# Reading the interface of a minibinder against a STAS/SEC14 domain protein

The starting design was a 63-residue minibinder that laid two helices against its target, a STAS/SEC14 domain-containing protein from Myxococcota.

Target sequence, possibly one domain of the protein: MVTVENREGRLIEVRQTGRVTVEELQASFPVFQRILSSKRERFVMATDWRGMRVLDSKTSEFLLGIMRDKNDRIERQVLVMDPSAVMGLQVHRLFKDAGGESRAVFESPDQARAWLDGVLTPLEMGSLRRFLTAGMAA

Starting binder: MEEKLTPEQDERYNILEDKLEEEGYKLAKKIFGDKLSPEAEDLFFAVMDIASDILYDFILSQN

A model of the two together, with the target as the first chain:
């Protein structure tokens, strides 16, 4: 399952769970593009992968293509994941291959929020807190 | 993966897939060293793709 939302300001909230496919990424892409087109400024992206399975290679390659294509539109990306050596390896490969130094991954939602402190407005930070708390409820 | 597992099959797949990932990664590090080269990482994920697809099809074929 993939959801993409822009609830507050420049914050994009992306949640991915289960076995995410290229088809699901493709289905979500028009929403993502519409959000990016709604403003000239760069966005801050919060991605929640808690409960997602490791991506297969074709899906991770497709996602990498999106990340590379949109690098200039994203000011920072924070990613939250479950503890996993293999998922950690996959994320580090994706971030390295995508280029740019504005991405970080955490297992702790609190550390993810702290990493965006001073980047987000109070309203955006409040939305981020609600978003990350909702992922814990599952 | 063109068809969906039932909830019961999905649980079984996830348990076995977790073990496959864990043991596969341990083996990769044993063969190629604790820090995998980019080429070894590529091979690891390519092998995992094949193994995961086989597992999925096997579970799907069960009642």
């Amino acid at each position: 399952m993939v959801t993409v939302e822009n609830r507050e300001g420049r914050l994009i909230e992306v949640r991915q769970t289960g076995r995410v496919t290229v088809e699901e990424l493709q289905a979500s892409f028009p929403v993502f593009q519409r959000i990016l087109s709604s403003k000239r400024e760069r966005f801050v992206m919060a991605t929640d992968w808690r409960g997602m399975r490791v991506l297969d290679s074709k899906t991770s390659e497709f996602l990498l293509g999106i990340m590379r294509d949109k690098n200039d539109r994203i000011e920072r990306q924070v990613l939250v994941m479950d503890p996993s050596a293999v998922m950690g390896l996959q994320v580090h490969r994706l971030f390295k291959d995508a280029g740019g130094e504005s991405r970080a991954v955490f297992e702790s939602p609190d550390q993810a929020r702290a990493w965006l402190d001073g980047v987000l407005t109070p309203l955006e930070m409040g939305s981020l807190r609600r978003f990350l708390t909702a992922g814990m409820a599952a | 993966m063109e068809e969906k597992l039932t909830p019961e099959q999905d649980e079984r797949y996830n348990i076995l897939e977790d073990k496959l990932e864990e043991e596969g990664y341990k083996l990769a590090k044993k063969i190629f060293g604790d820090k995998l080269s980019p080429e070894a990482e590529d091979l690891f994920f390519a092998v995992m793709d094949i193994a995961s697809d086989i597992l999925y099809d096997f579970i799907l074929s069960q009642n």

All structures and binding effects described here were computed, and none was measured in a laboratory. Target residues are always labelled as such, and the rest belong to the binder.

Along helix 1, D10, Y13 and N14 met target R19, while E17, D18 and E21 gathered around target R53. Y25, together with F44 and F45 of helix 2, covered a hydrophobic patch formed by target A85, V86 and L89. Also on helix 2, E41 and D42 formed salt bridges with target R93, and D49 hydrogen-bonded to target S57. Each round mutated the parent sequence, meaning the best design so far.

## 1. Y25L

Y25 rested on target A85, V86 and L89. Replacing it with leucine gave a predicted gain, and Y25L entered the parent sequence. Leucine kept target A85 and V86, while E21 newly reached target V86. The smaller hydrophobic side chain may have let helix 1 settle more comfortably.

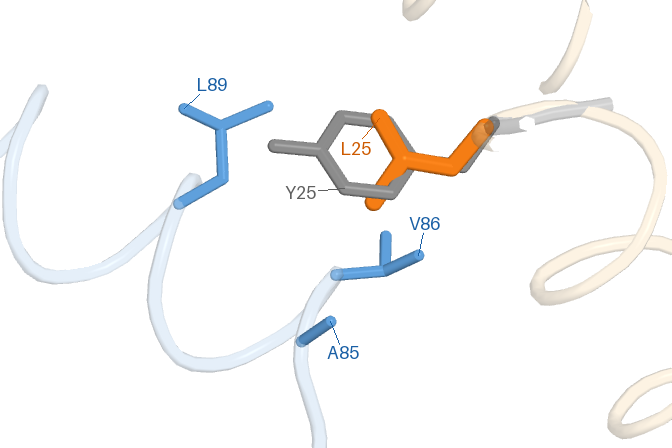
Y25L beside target A85, V86 and L89, with the old side chain gray, the new one orange and target residues blue. Throughout, dashed lines are the polar contacts of just the one model drawn; the text follows the consensus of the predictions, so the two can differ.

## 2. M1D/E21I/D42L/F45I

M1 by now had no stable contact, E21 and D42 paired with target R53 and R93 respectively, and F45 lay across target V86, L89, Q90 and R93. The variant scored far below the parent sequence and was dropped. It could not be placed reliably on the target. Removing salt bridges and a central aromatic ring together probably cost too much.

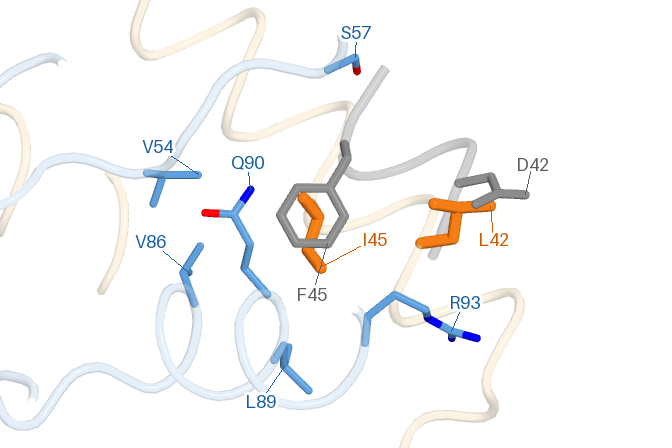
F45I and D42L, with target V86, L89, Q90 and R93 among the residues shown.

## 3. M1F/L25W/E41K/F44R

Apart from the unengaged M1, these residues all touched the hydrophobic patch, and E41 also paired with target R93. The combination was computed to be strongly unfavorable and was discarded. No dependable binding arrangement emerged. Positive charge on the patch and beside target R93 was a plausible cause, as was the bulk of tryptophan.

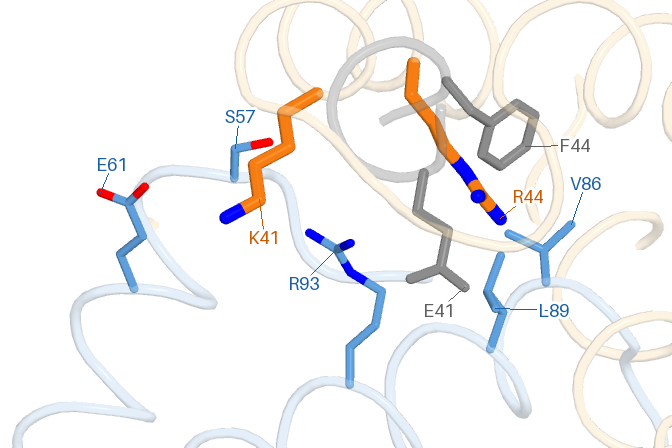
F44R and E41K overlaid on the parent's pose, near target V86, L89 and R93.

## 4. Y13I/N14Q/E21T/E41V

Y13 leaned on target R19, N14 grazed target R53, and E21 and E41 bridged to target R53 and R93. A large predicted loss left the parent sequence unchanged. I13 lost contact, Q14 lay against target R53, and T21 and V41 kept only target V86 and L89, respectively. A new salt bridge from E17 to target R19 apparently could not offset the losses.

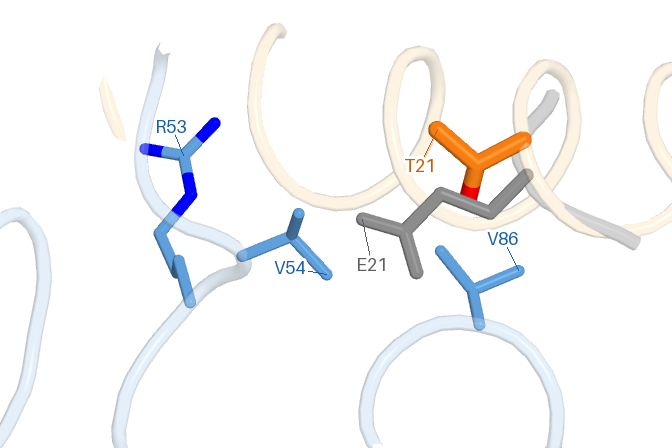
E21T with target R53, V54 and V86.

## 5. E17N/E21L/L25Q/D42N

E17 and E21 contacted target R53, L25 sat on the patch, and D42 paired with target R93. These mutations were predicted to impair binding severely and were not kept. The binder's position became uncertain, perhaps because it had shed acids facing the target's arginines while putting a polar amide on a nonpolar surface.

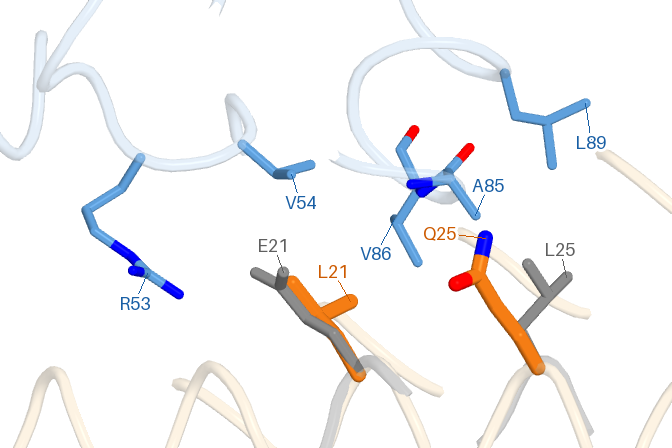
E21L and L25Q overlaid on the parent's pose, near target R53, A85 and V86.

## 6. E41R

E41 touched target L89 and formed a salt bridge with target R93. This single mutation produced a large predicted loss and was rejected. Arginine still touched both residues, but it gave up the bridge and brought positive charge near target K96. E21 also lost its bridge to target R53. Charge repulsion was the likely culprit.

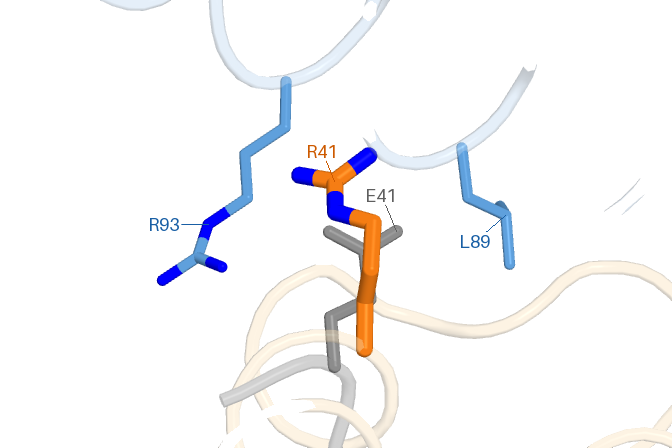
E41R beside target L89 and R93.

## 7. L25M

L25 contacted target A85 and V86. Methionine scored about level with it, so leucine stayed. M25 touched only target V86, which E21 no longer reached. The site seemed to tolerate another medium-sized hydrophobic side chain despite the thinner contact.

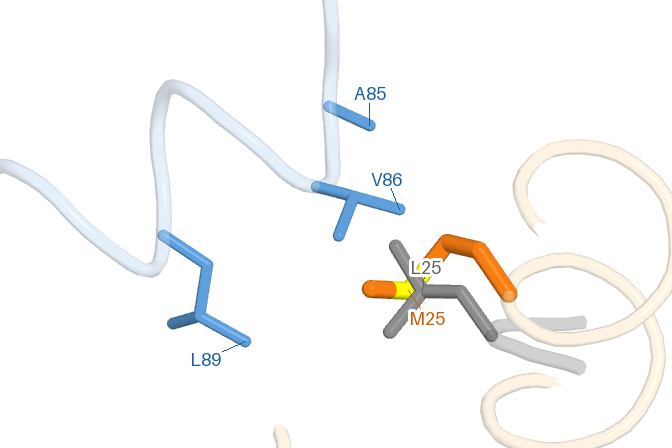
L25M at target A85, V86 and L89.

## 8. D18F/E41R

D18 and E41 formed salt bridges with target R53 and R93, respectively. The pair was computed to be strongly unfavorable and was set aside. The model offered no trustworthy placement. E41R had been damaging alone, so the effect of D18F remained unknown.

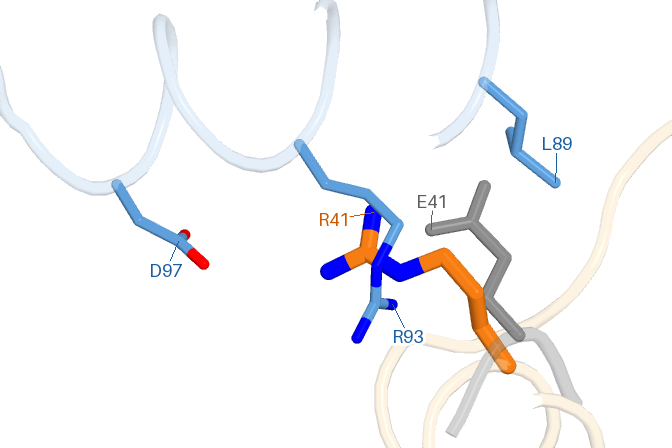
E41R overlaid on the parent's pose, near target L89, R93 and D97.

## 9. E21S/I54K

E21 bridged to target R53 and touched target V54 and V86, whereas I54 had no lasting contact. Predicted binding was essentially unchanged, and the parent sequence stood. S21 kept only target V86, and K54 stayed unengaged. However, target R53 gained a salt bridge from E17 and a backbone hydrogen bond with N14, suggesting that neighbors could cover for the missing acid.

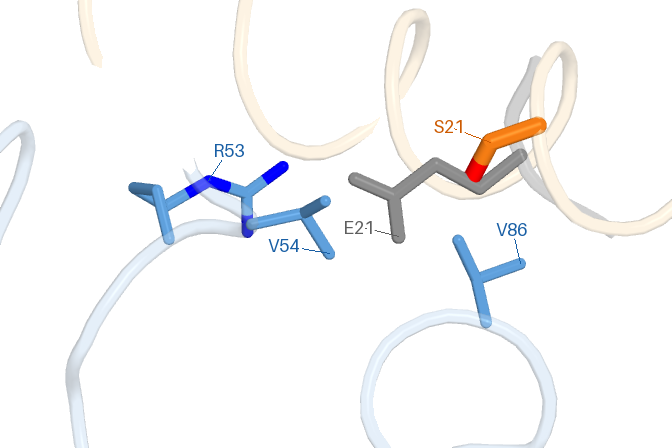
E21S with target R53, V54 and V86.

## 10. Y13N/E21D/D42E/F45I

Y13, E21 and D42 engaged target R19, R53 and R93, respectively, and F45 covered the patch. The variant scored far below the parent sequence and went no further. Its binding geometry was unresolved. Because both acid swaps preserved charge, the lost aromatic rings or the altered reach of the acids were likelier explanations.

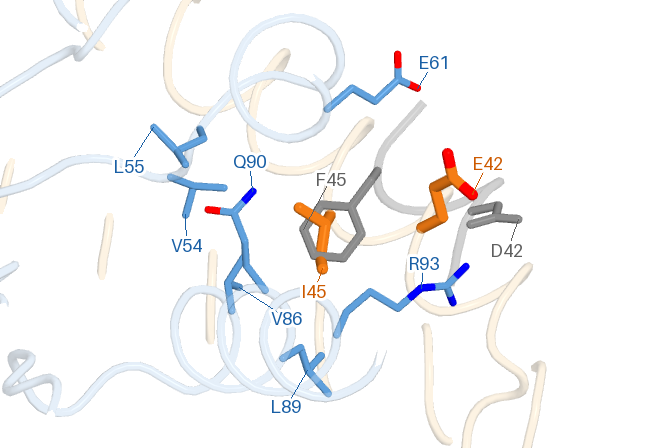
F45I and D42E near target V86, L89, Q90 and R93.

## 11. P38D/D53N

On helix 2, P38 only brushed target R93, and the binder's D53 had no steady partner. The mutations were predicted to improve binding, and both were carried forward. D38 lay against target R93, made a backbone hydrogen bond with it, and formed a salt bridge with target K96. L25 also reached target L89, while N53 remained unengaged. These contacts pointed to D38, although it was never tested alone.

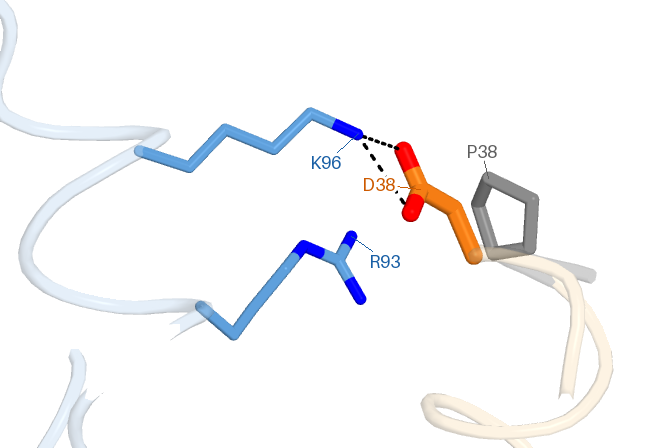
P38D beside target R93 and K96.

## 12. D10E/N14Q

D10 paired with target R19, and N14 lightly touched target R19 and R53. The result was a predicted loss, so neither mutation was kept. E10 preserved the bridge, Q14 rested on target R53, and E17 bridged to both arginines, while the binder's Y56 left target R19. These contacts did not readily explain the loss.

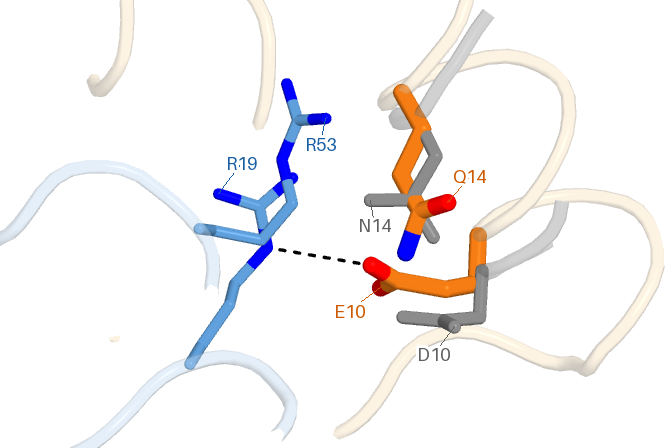
N14Q and D10E with target R19 and R53.

## 13. D38Y/F45Q

D38 held target R93 and K96, and F45 contacted target V54, V86, L89 and Q90. Changing both was computed to be highly unfavorable, and the parent sequence was retained. No reliable complex was predicted. Either the lost charge pairing or the lost hydrophobic ring could have been responsible.

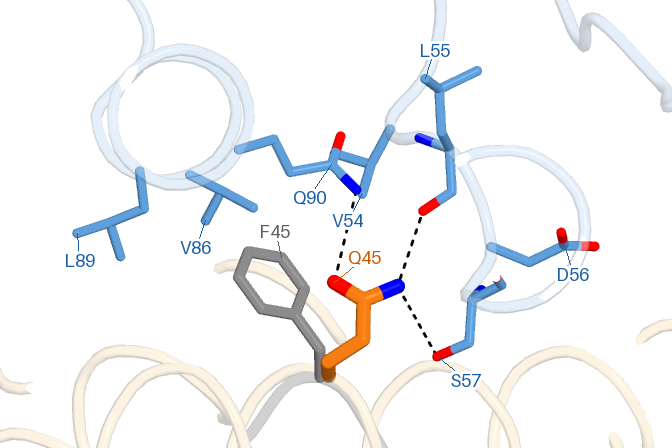
F45Q amid target V54, V86, L89 and Q90.

## 14. E41Q

E41 now made only its salt bridge with target R93. Glutamine was computed to be about neutral and was not adopted. It hydrogen-bonded to target R93 and touched target L89, which L25 released. Read alongside round 6, this suggested that the position could do without negative charge but tolerated positive charge poorly.

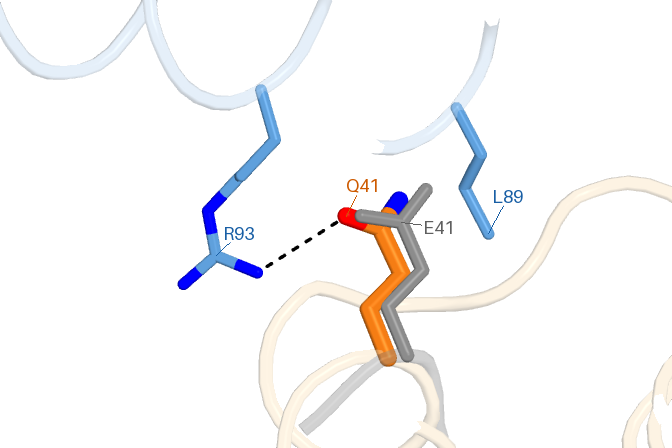
E41Q beside target L89 and R93.

## 15. N14S/L25Y

N14 skimmed target R19 and R53, while L25 covered target A85, V86 and L89. The variant scored below the parent sequence and was dropped. S14 just reached target R53, and tyrosine kept leucine's partners, but E21 lost target V86. This echoed the preference for leucine in round 1, though N14S may have contributed.

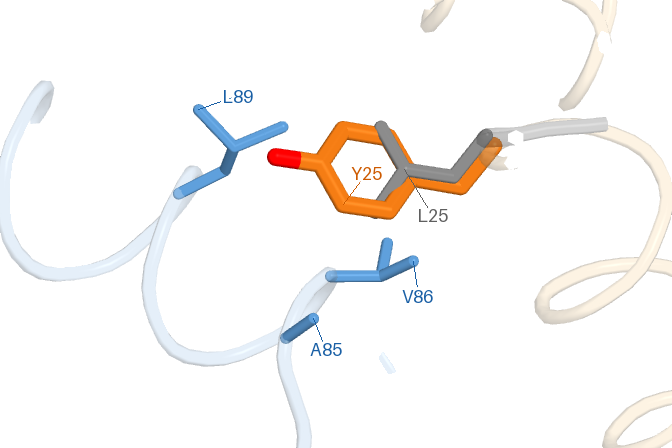
L25Y at target A85, V86 and L89.

## 16. D10E/E21S/E41Q/Y56R

D10, E21 and E41 bridged to target R19, R53 and R93, respectively, and the binder's Y56 leaned on target R19. Together the mutations gave a predicted gain and were adopted. E10 kept its bridge, S21 touched target V86, and Q41 contacted target L89 and hydrogen-bonded to target R93. R56 had no stable contact.

N14 gained hydrogen bonds with target R19 and R53. The latter had also accompanied E21S in round 9, so serine may have helped helix 1 reseat. Still, no single mutation could be credited.

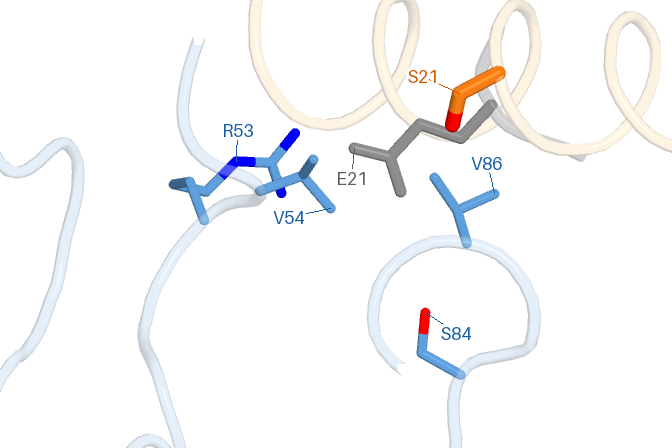
E21S with target R53, V54, S84 and V86.

## The final design

The best design came from round 16 and carried D10E/E21S/Y25L/P38D/E41Q/D53N/Y56R. It scored far above the start, with a confidently predicted interface.

Final binder: MEEKLTPEQEERYNILEDKLSEEGLKLAKKIFGDKLSDEAQDLFFAVMDIASNILRDFILSQN

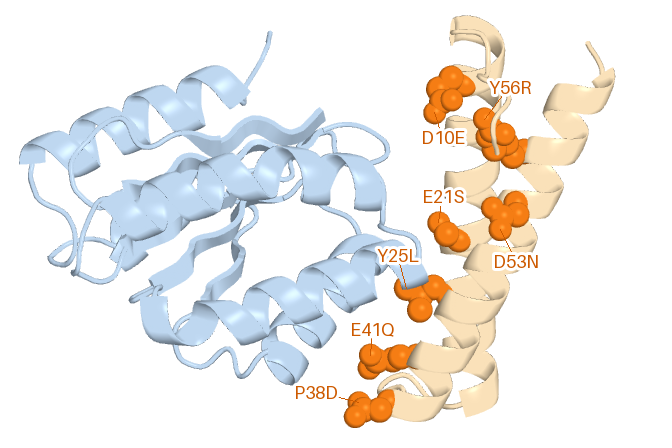
The final complex, with the target pale blue, the binder pale orange and side chains that differ from the start as orange spheres.

## What this target wants from a binder

The predictions favored hydrophobic cover for target A85, V86 and L89. At position 25, leucine beat tyrosine and methionine roughly matched leucine. F44 and F45 appeared worth preserving: every variant replacing either fared far worse, although each also carried other mutations.

Around that patch, the predictions favored acidic and polar partners for the target's basic residues. In the final model, E10, Y13, N14 and E17 served target R19, while N14, E17 and D18 served target R53. D38, Q41 and D42 surrounded target R93, with D38 also reaching target K96. D49, never mutated, kept its hydrogen bonding to target S57.

Not every salt bridge was needed, since position 21 accepted serine and position 41 accepted glutamine. The predictions argued most directly against positive charge at position 41, and more tentatively against polar or charged replacements for the hydrophobic residues on the patch, or stripping several acidic and aromatic contacts at once.